Researcher: The surface in question is a patch of helices and a connecting loop on a tetratricopeptide repeat protein from Streptomyces. The binder is a nanobody, numbered sequentially along its chain.

Target: MDSTDVERRMAEAATTEEHGRYREAALLYAQLGKDVQARYGRFDPRALDAFEGVARSIRKSATT

Starting nanobody: QVQLVESGGGSVQAGGSLRLSCVASGDIAYVRNYGWFRQAPGKEREGVAALLRASRIAYYADSVKGRFTVSLDNAKNTVYLQMNSLKPEDTALYYCAARGAGSGIVSSSGAKDYWGQGTQVTVSA

A model of the two together, with the target as the first chain:
């Protein structure tokens, strides 16, 4: 998985969230965060950003 | 834009404690996570601690787990790194970092990294 794949998957998760599919978005963000950590390290900023996407999507699912 | 200013560095004997502060200003409403990184002379910069802003989940490097604590005071827009039981190998330039969108309207695809100038921590044997 290279940086282009990371960007593509991040955009897919964001689009899913934008369409209100919050549980799906959380799953996409979580898998991406784990994959980025495995490839690029535990503190890679993209992994941290993806995990915030998980938290945000779960919060939104609870308020709709 | 996000501006980050670190303070609280200094010299301390092994076993001592320091608390670093990082004041965040600018477009901070869109910051998604904060981090502390460090770089010793001749070494690559390494992650020390990170804090997810919304969930408040904290992450630590194995070498500092149990000794360092990251926290956020939202009222002061300040990220702290409490460093206890300091060792000579903790000697480094410590940087605060933030990741988030750089504009007033959040775009999930537009995330950027912002860095402070760093604060020196020196631990004597």
């Amino acid at each position: 998985m290279d940086s282009t794949d990371v960007e593509r998957r991040m955009a897919e998760a964001a689009t899913t969230e934008e369409h209100g599919r919050y549980r799906e978005a959380a799953l996409l963000y979580a898998q991406l965060g784990k994959d980025v950590q495995a490839r690029y390290g535990r503190f890679d900023p993209r992994a941290l950003d993806a995990f915030e996407g998980v938290a945000r999507s779960i919060r939104k699912s609870a308020t709709t | 834009q996000v501006q980050l200013v670190e303070s609280g560095g200094g010299s301390v004997q092994a076993g001592g404690s320091l608390r670093l502060s990082c004041v965040a200003s600018g477009d901070i409403a869109y910051v998604r996570n904060y981090g502390w990184f460090r770089q010793a002379p001749g070494k690559e910069r390494e992650g020390v601690a990170a804090l997810l802003r919304a969930s408040r989940i904290a992450y630590y490097a194995d070498s500092v787990k149990g000794r360092f604590t990251v926290s956020l005071d939202n009222a002061k827009n300040t990220v702290y790194l409490q460093m206890n039981s300091l060792k000579p190998e903790d000697t480094a330039l410590y940087y605060c970092a933030a990741r988030g969108a750089g504009s007033g309207i959040v775009s999930s695809s537009g995330a950027k990294d912002y860095w402070g100038q760093g604060t020196q921590v020196t631990v004597s044997a």

Modeller: The structures and binding effects are all computed, not measured, and may be mistaken.

Researcher: Each trial edits the baseline, the best nanobody so far. Does N33D, in CDR1, bind less or more avidly than the start?

Modeller: Less avidly, by prediction. It turns a neutral amide into an acid, but neither version is placed reliably on the target, so contacts cannot explain the drop.

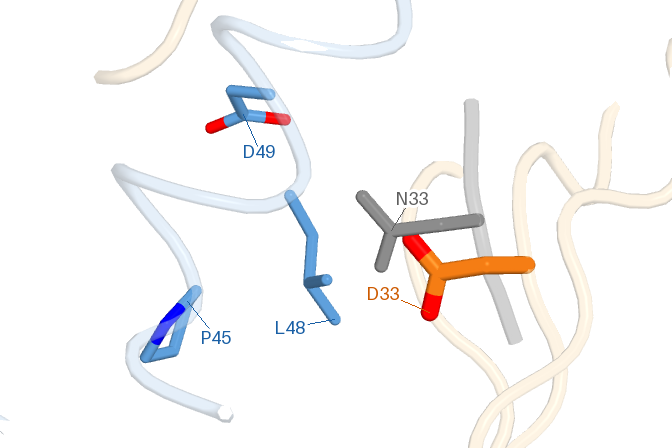
N33D is shown with target P45, L48 and D49, with the old side chain gray, the new one orange and target residues blue. In every panel, a dashed line is a polar contact in that particular model; the text counts only contacts that most of the models share.

Researcher: Would one anticipate weaker binding from L52E, in CDR2?

Modeller: Yes, weaker binding is predicted. A hydrophobic side chain becomes charged, though the docking is too uncertain to say why that hurts.

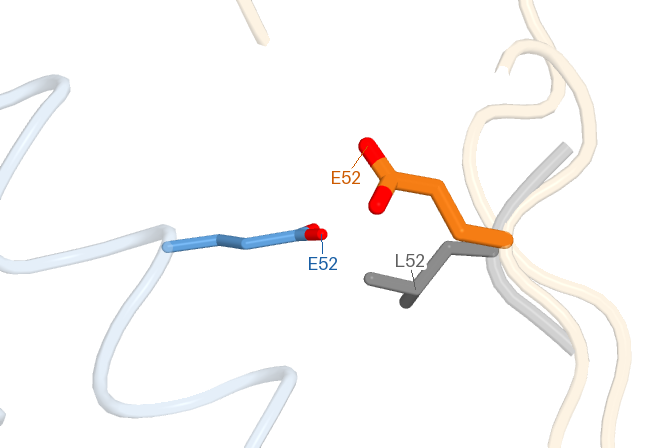
L52E is shown with target E52, the old binder laid onto the new pose.

Researcher: Consider R53H/A54R/S55N/S108L. Does it raise, lower or preserve binding?

Modeller: It lowers predicted binding. Three CDR2 edits and one in CDR3 arrive together, with no dependable pose to assign blame.

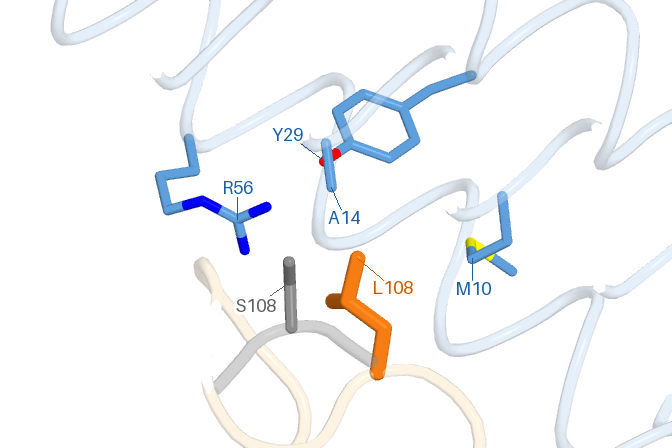
S108L is shown with target M10, A14, Y29 and R56.

Researcher: Is it true that N33V leaves binding unaffected?

Modeller: No, binding is expected to drop. Both an acid and a branched hydrophobic residue fare worse than asparagine, suggesting that its amide is useful, although the pose remains unsettled.

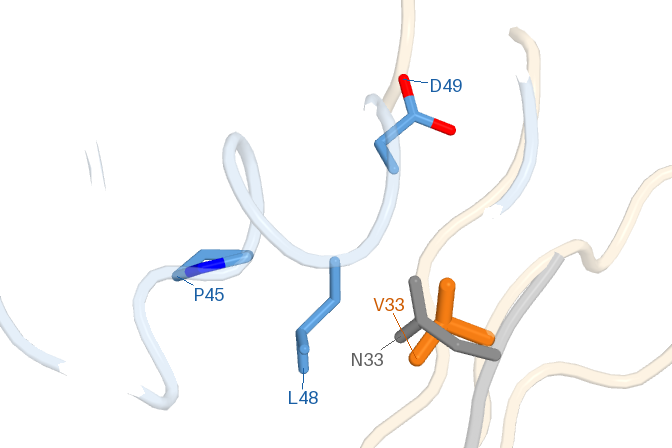
N33V is shown with target P45, L48 and D49.

Researcher: With D113M, in CDR3, does binding suffer?

Modeller: No, it is predicted to hold steady. Where the aspartate has no reliable placement, methionine rests against target P45. That nonpolar contact brings no clear gain, so the baseline stays.

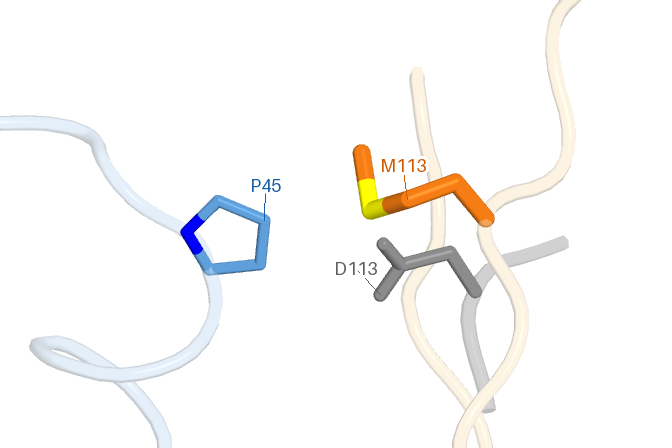
D113M is shown with target P45.

Researcher: Does R32S/A58T/R99K/S108T bind less or more avidly?

Modeller: Less avidly, as modelled. The edits span all three CDRs and remove two arginines, but without trustworthy contacts the cause is open.

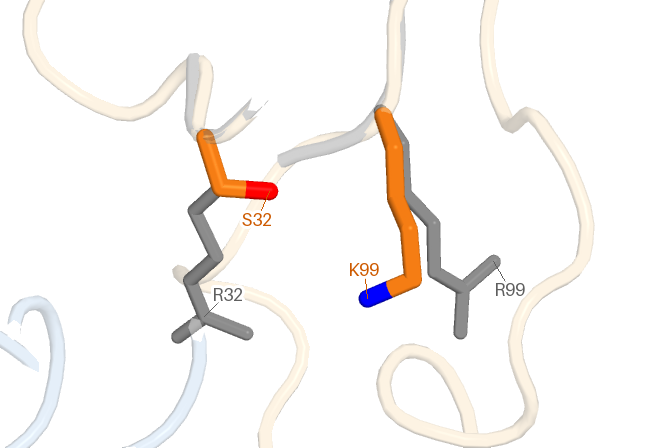
R99K and R32S are shown with the old binder laid onto the new pose and no target residue close enough to draw.

Researcher: Would one anticipate weaker binding from I28T/N33T/R53K/R99V?

Modeller: Yes, that is the prediction. All three CDRs change again, and the docking stays uncertain. Losing binder N33 may contribute, given the single edits there, but this trial cannot isolate it.

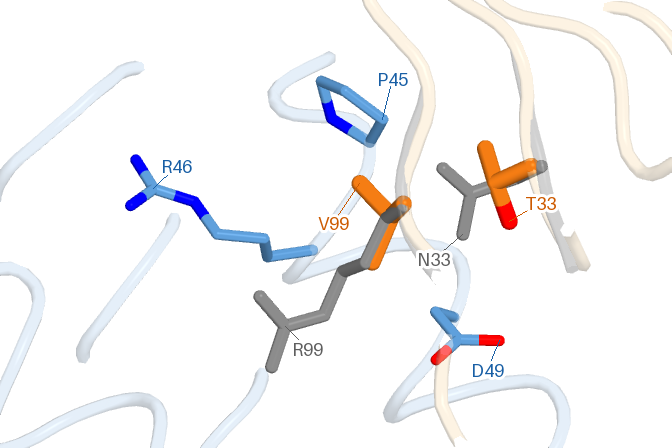
R99V and N33T are shown with target P45, R46 and D49, the old binder laid onto the new pose.

Researcher: Consider R32T, in CDR1. What happens to binding?

Modeller: Predicted binding is preserved. The arginine has no settled partner, whereas threonine hydrogen-bonds to target D49. A hydroxyl suits that carboxylate, but without a clear benefit the start remains the baseline.

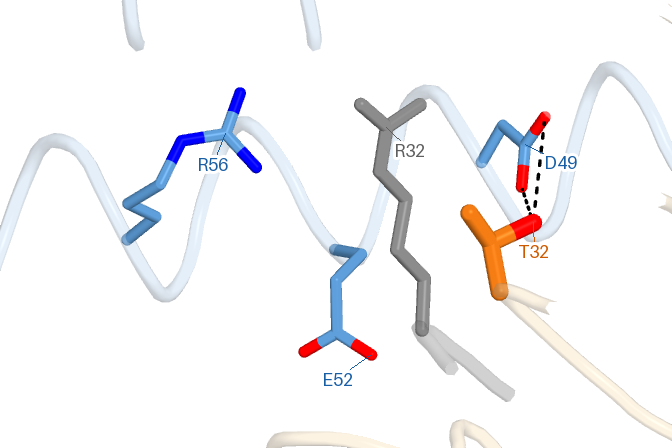
R32T is shown with target D49, E52 and R56.

Researcher: Does Y59L, in CDR2, leave binding unaffected?

Modeller: No, predicted binding rises sharply, and this becomes the baseline. The previously uncertain docking resolves, with leucine brushing target Q37, R42, F43 and L48. Such light contacts suggest that the gain comes from fit: a smaller nonpolar side chain may sit beside target F43 and L48 more easily than tyrosine's ring and hydroxyl.

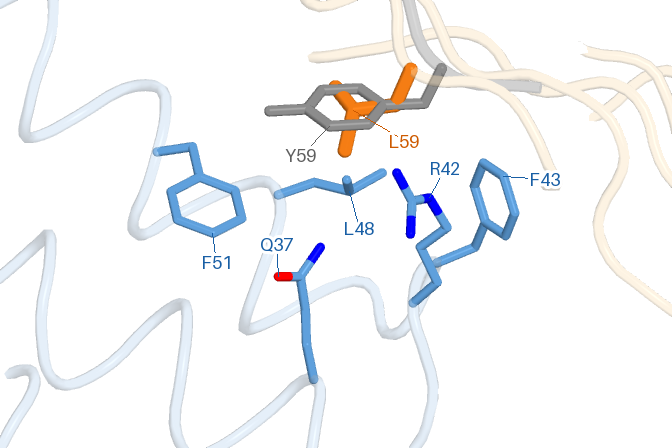
Y59L is shown with target Q37, R42, F43, L48 and F51.

Researcher: If I105S is made in CDR3, does binding suffer?

Modeller: No, it is predicted to improve, and the edit is kept. Neither side chain holds a lasting contact with the target. Elsewhere, binder R32 gains packing against target D49, while binder A50 loses it against target L48. The effect is presumably indirect, perhaps through the shape of CDR3.

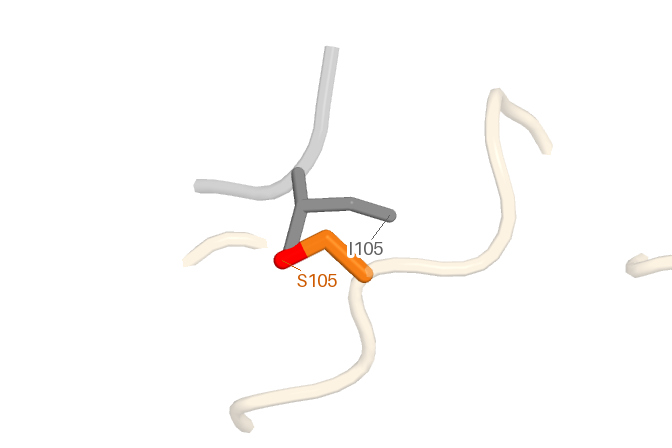
I105S is shown with no target residue close enough to draw.

Researcher: Does A54G/L59A/S108Q/S109A bind less or more avidly?

Modeller: Far less avidly, by prediction. In CDR2, glycine keeps the backbone hydrogen bond to target E52, but alanine at 59 no longer reaches target Q37 or L48. In CDR3, Q108 gains a contact with target A14, and position 109 goes from grazing target E7 to lying against target A11.

Binder D62 loses its salt bridge to target R42, and binder R99 its hydrogen bond to the backbone of target F43. New packing, of binder A50 on target L48 and binder R99 on target R46 and D49, apparently cannot compensate. A loosened grip on the target loop is a plausible cause, though no single edit can be blamed.

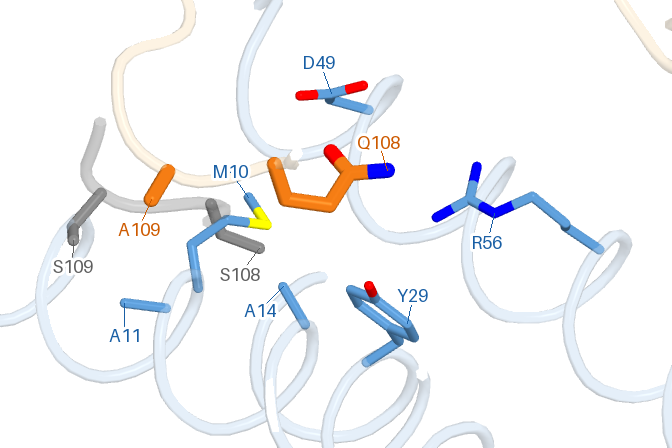
S108Q and S109A are shown with target M10, A11, A14, Y29, D49 and R56, the old binder laid onto the new pose.

Researcher: Would one anticipate weaker binding from L52M/R99H/V106G/K112Y?

Modeller: No, better binding is predicted, and all four edits join the baseline. In CDR2, methionine covers target L48, F51 and E52, as leucine does. In CDR3, histidine retains arginine's packing against target P45 but gives up the hydrogen bond to the backbone of target F43. Tyrosine, replacing a lysine with no steady partner, now supplies that bond and also lies against target P45. Binder position 106 has no lasting contact either way.

Binder N33 gains a hydrogen bond to target D49 as binder R32 loses its packing there. At target E52, binder A54 gains packing and binder R53 loses a backbone hydrogen bond. Aromatic rings often pack well against proline, which may help, but the credit belongs to the set.

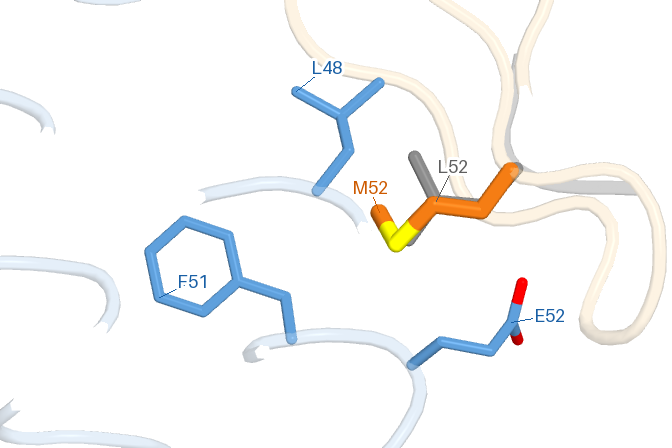
L52M is shown with target L48, F51 and E52.

Researcher: Consider S55N alone, in CDR2. Does it raise, lower or preserve binding?

Modeller: It greatly lowers predicted binding. Serine hydrogen-bonds to target E52 through both backbone and side chain. Asparagine only skims target E52 and A55, and binder A54 also loses its backbone bond to that glutamate. The larger amide probably disrupts a snug arrangement around the carboxylate.

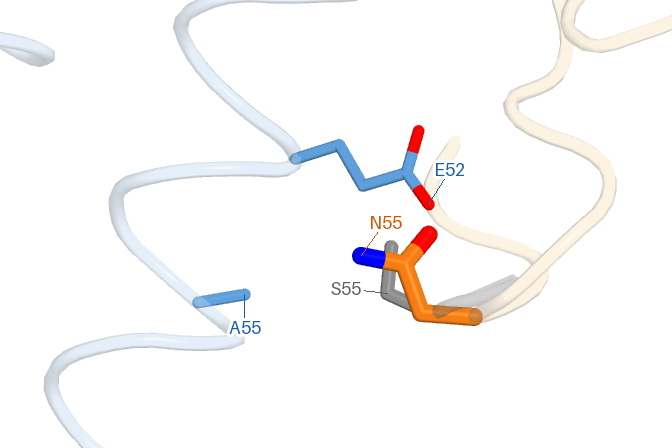
S55N is shown with target E52 and A55.

Researcher: Is it true that S109T, in CDR3, leaves binding unaffected?

Modeller: Yes, essentially, as modelled. Serine grazes target P45 and R46, and threonine only the latter. An extra methyl seems to matter little at this fringe.

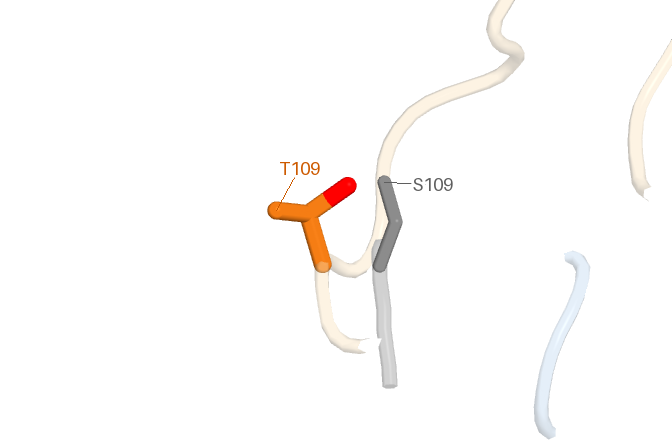
S109T is shown with no target residue close enough to draw.

Researcher: With S108G, also in CDR3, does binding suffer?

Modeller: No, it is expected to hold steady. Serine's packing and hydrogen bond with target E7 give way to faint contact with target D44 and P45, so that bond appears dispensable. The baseline stays.

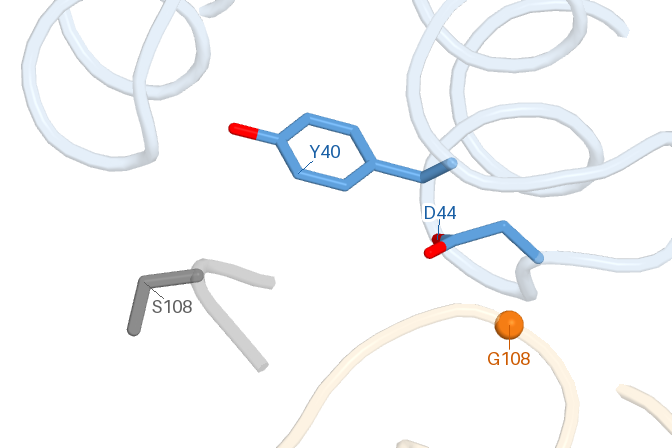
S108G is shown with target Y40 and D44, the old binder laid onto the new pose.

Researcher: Does S109Q bind less or more avidly?

Modeller: About equally, by prediction, so it is not kept. Glutamine skims target P45 and R46 just as serine does. Binder N33 gains a hydrogen bond to the backbone of target P45, without evident benefit.

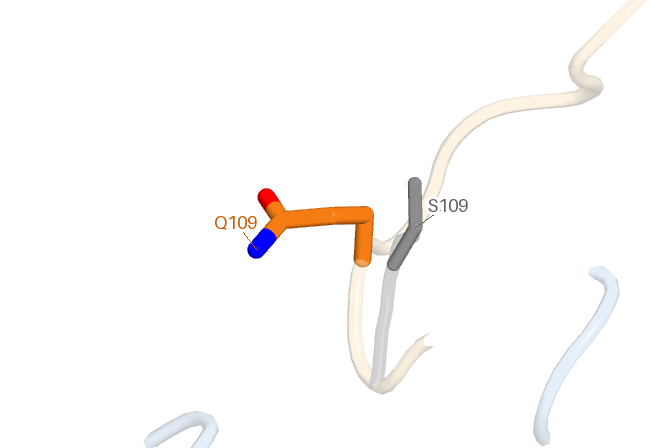
S109Q is shown with no target residue close enough to draw.

Researcher: Which design comes out best overall?

Modeller: The one carrying L52M/Y59L/R99H/I105S/V106G/K112Y. It is predicted to bind far better than the start, with a confidently modelled interface.

Final nanobody: QVQLVESGGGSVQAGGSLRLSCVASGDIAYVRNYGWFRQAPGKEREGVAALMRASRIALYADSVKGRFTVSLDNAKNTVYLQMNSLKPEDTALYYCAAHGAGSGSGSSSGAYDYWGQGTQVTVSA

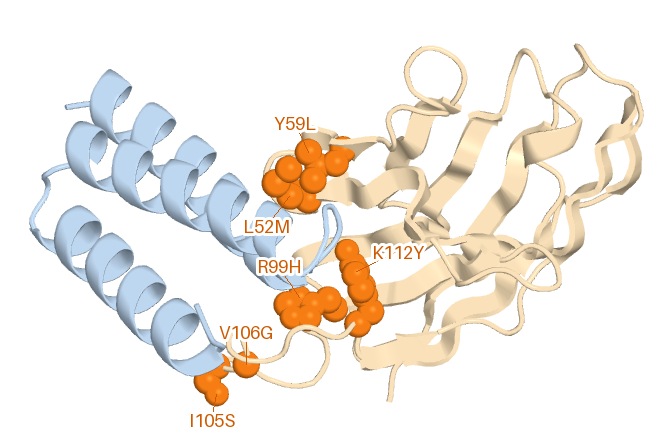
The whole final complex is shown with the target pale blue, the binder pale orange and side chains that differ from the start as orange spheres.

Researcher: What does this target want from a binder?

Modeller: The predictions favor nonpolar cover over target F43, L48 and F51, supplied by binder F37, A50, M52, L59 and A61. Leucine in place of tyrosine at 59 is the clearest single gain. The rings of binder H99 and Y112 meet target P45, with the tyrosine also bonding to the loop backbone, though their support comes from a combined edit.

Around this core, they favor polar partners: binder D62 for target R42, binder N33 and a salt bridge from binder R32 for target D49, and especially the small hydroxyl of binder S55, with the adjacent backbone, for target E52. Serine is preferred to isoleucine at binder 105, while 108 and 109 tolerate the single edits tried. The predictions argue against asparagine at binder 55 and combinations that loosen the hold on the target loop. With less structural support, they also disfavor glutamate at binder 52 and aspartate or valine at binder 33.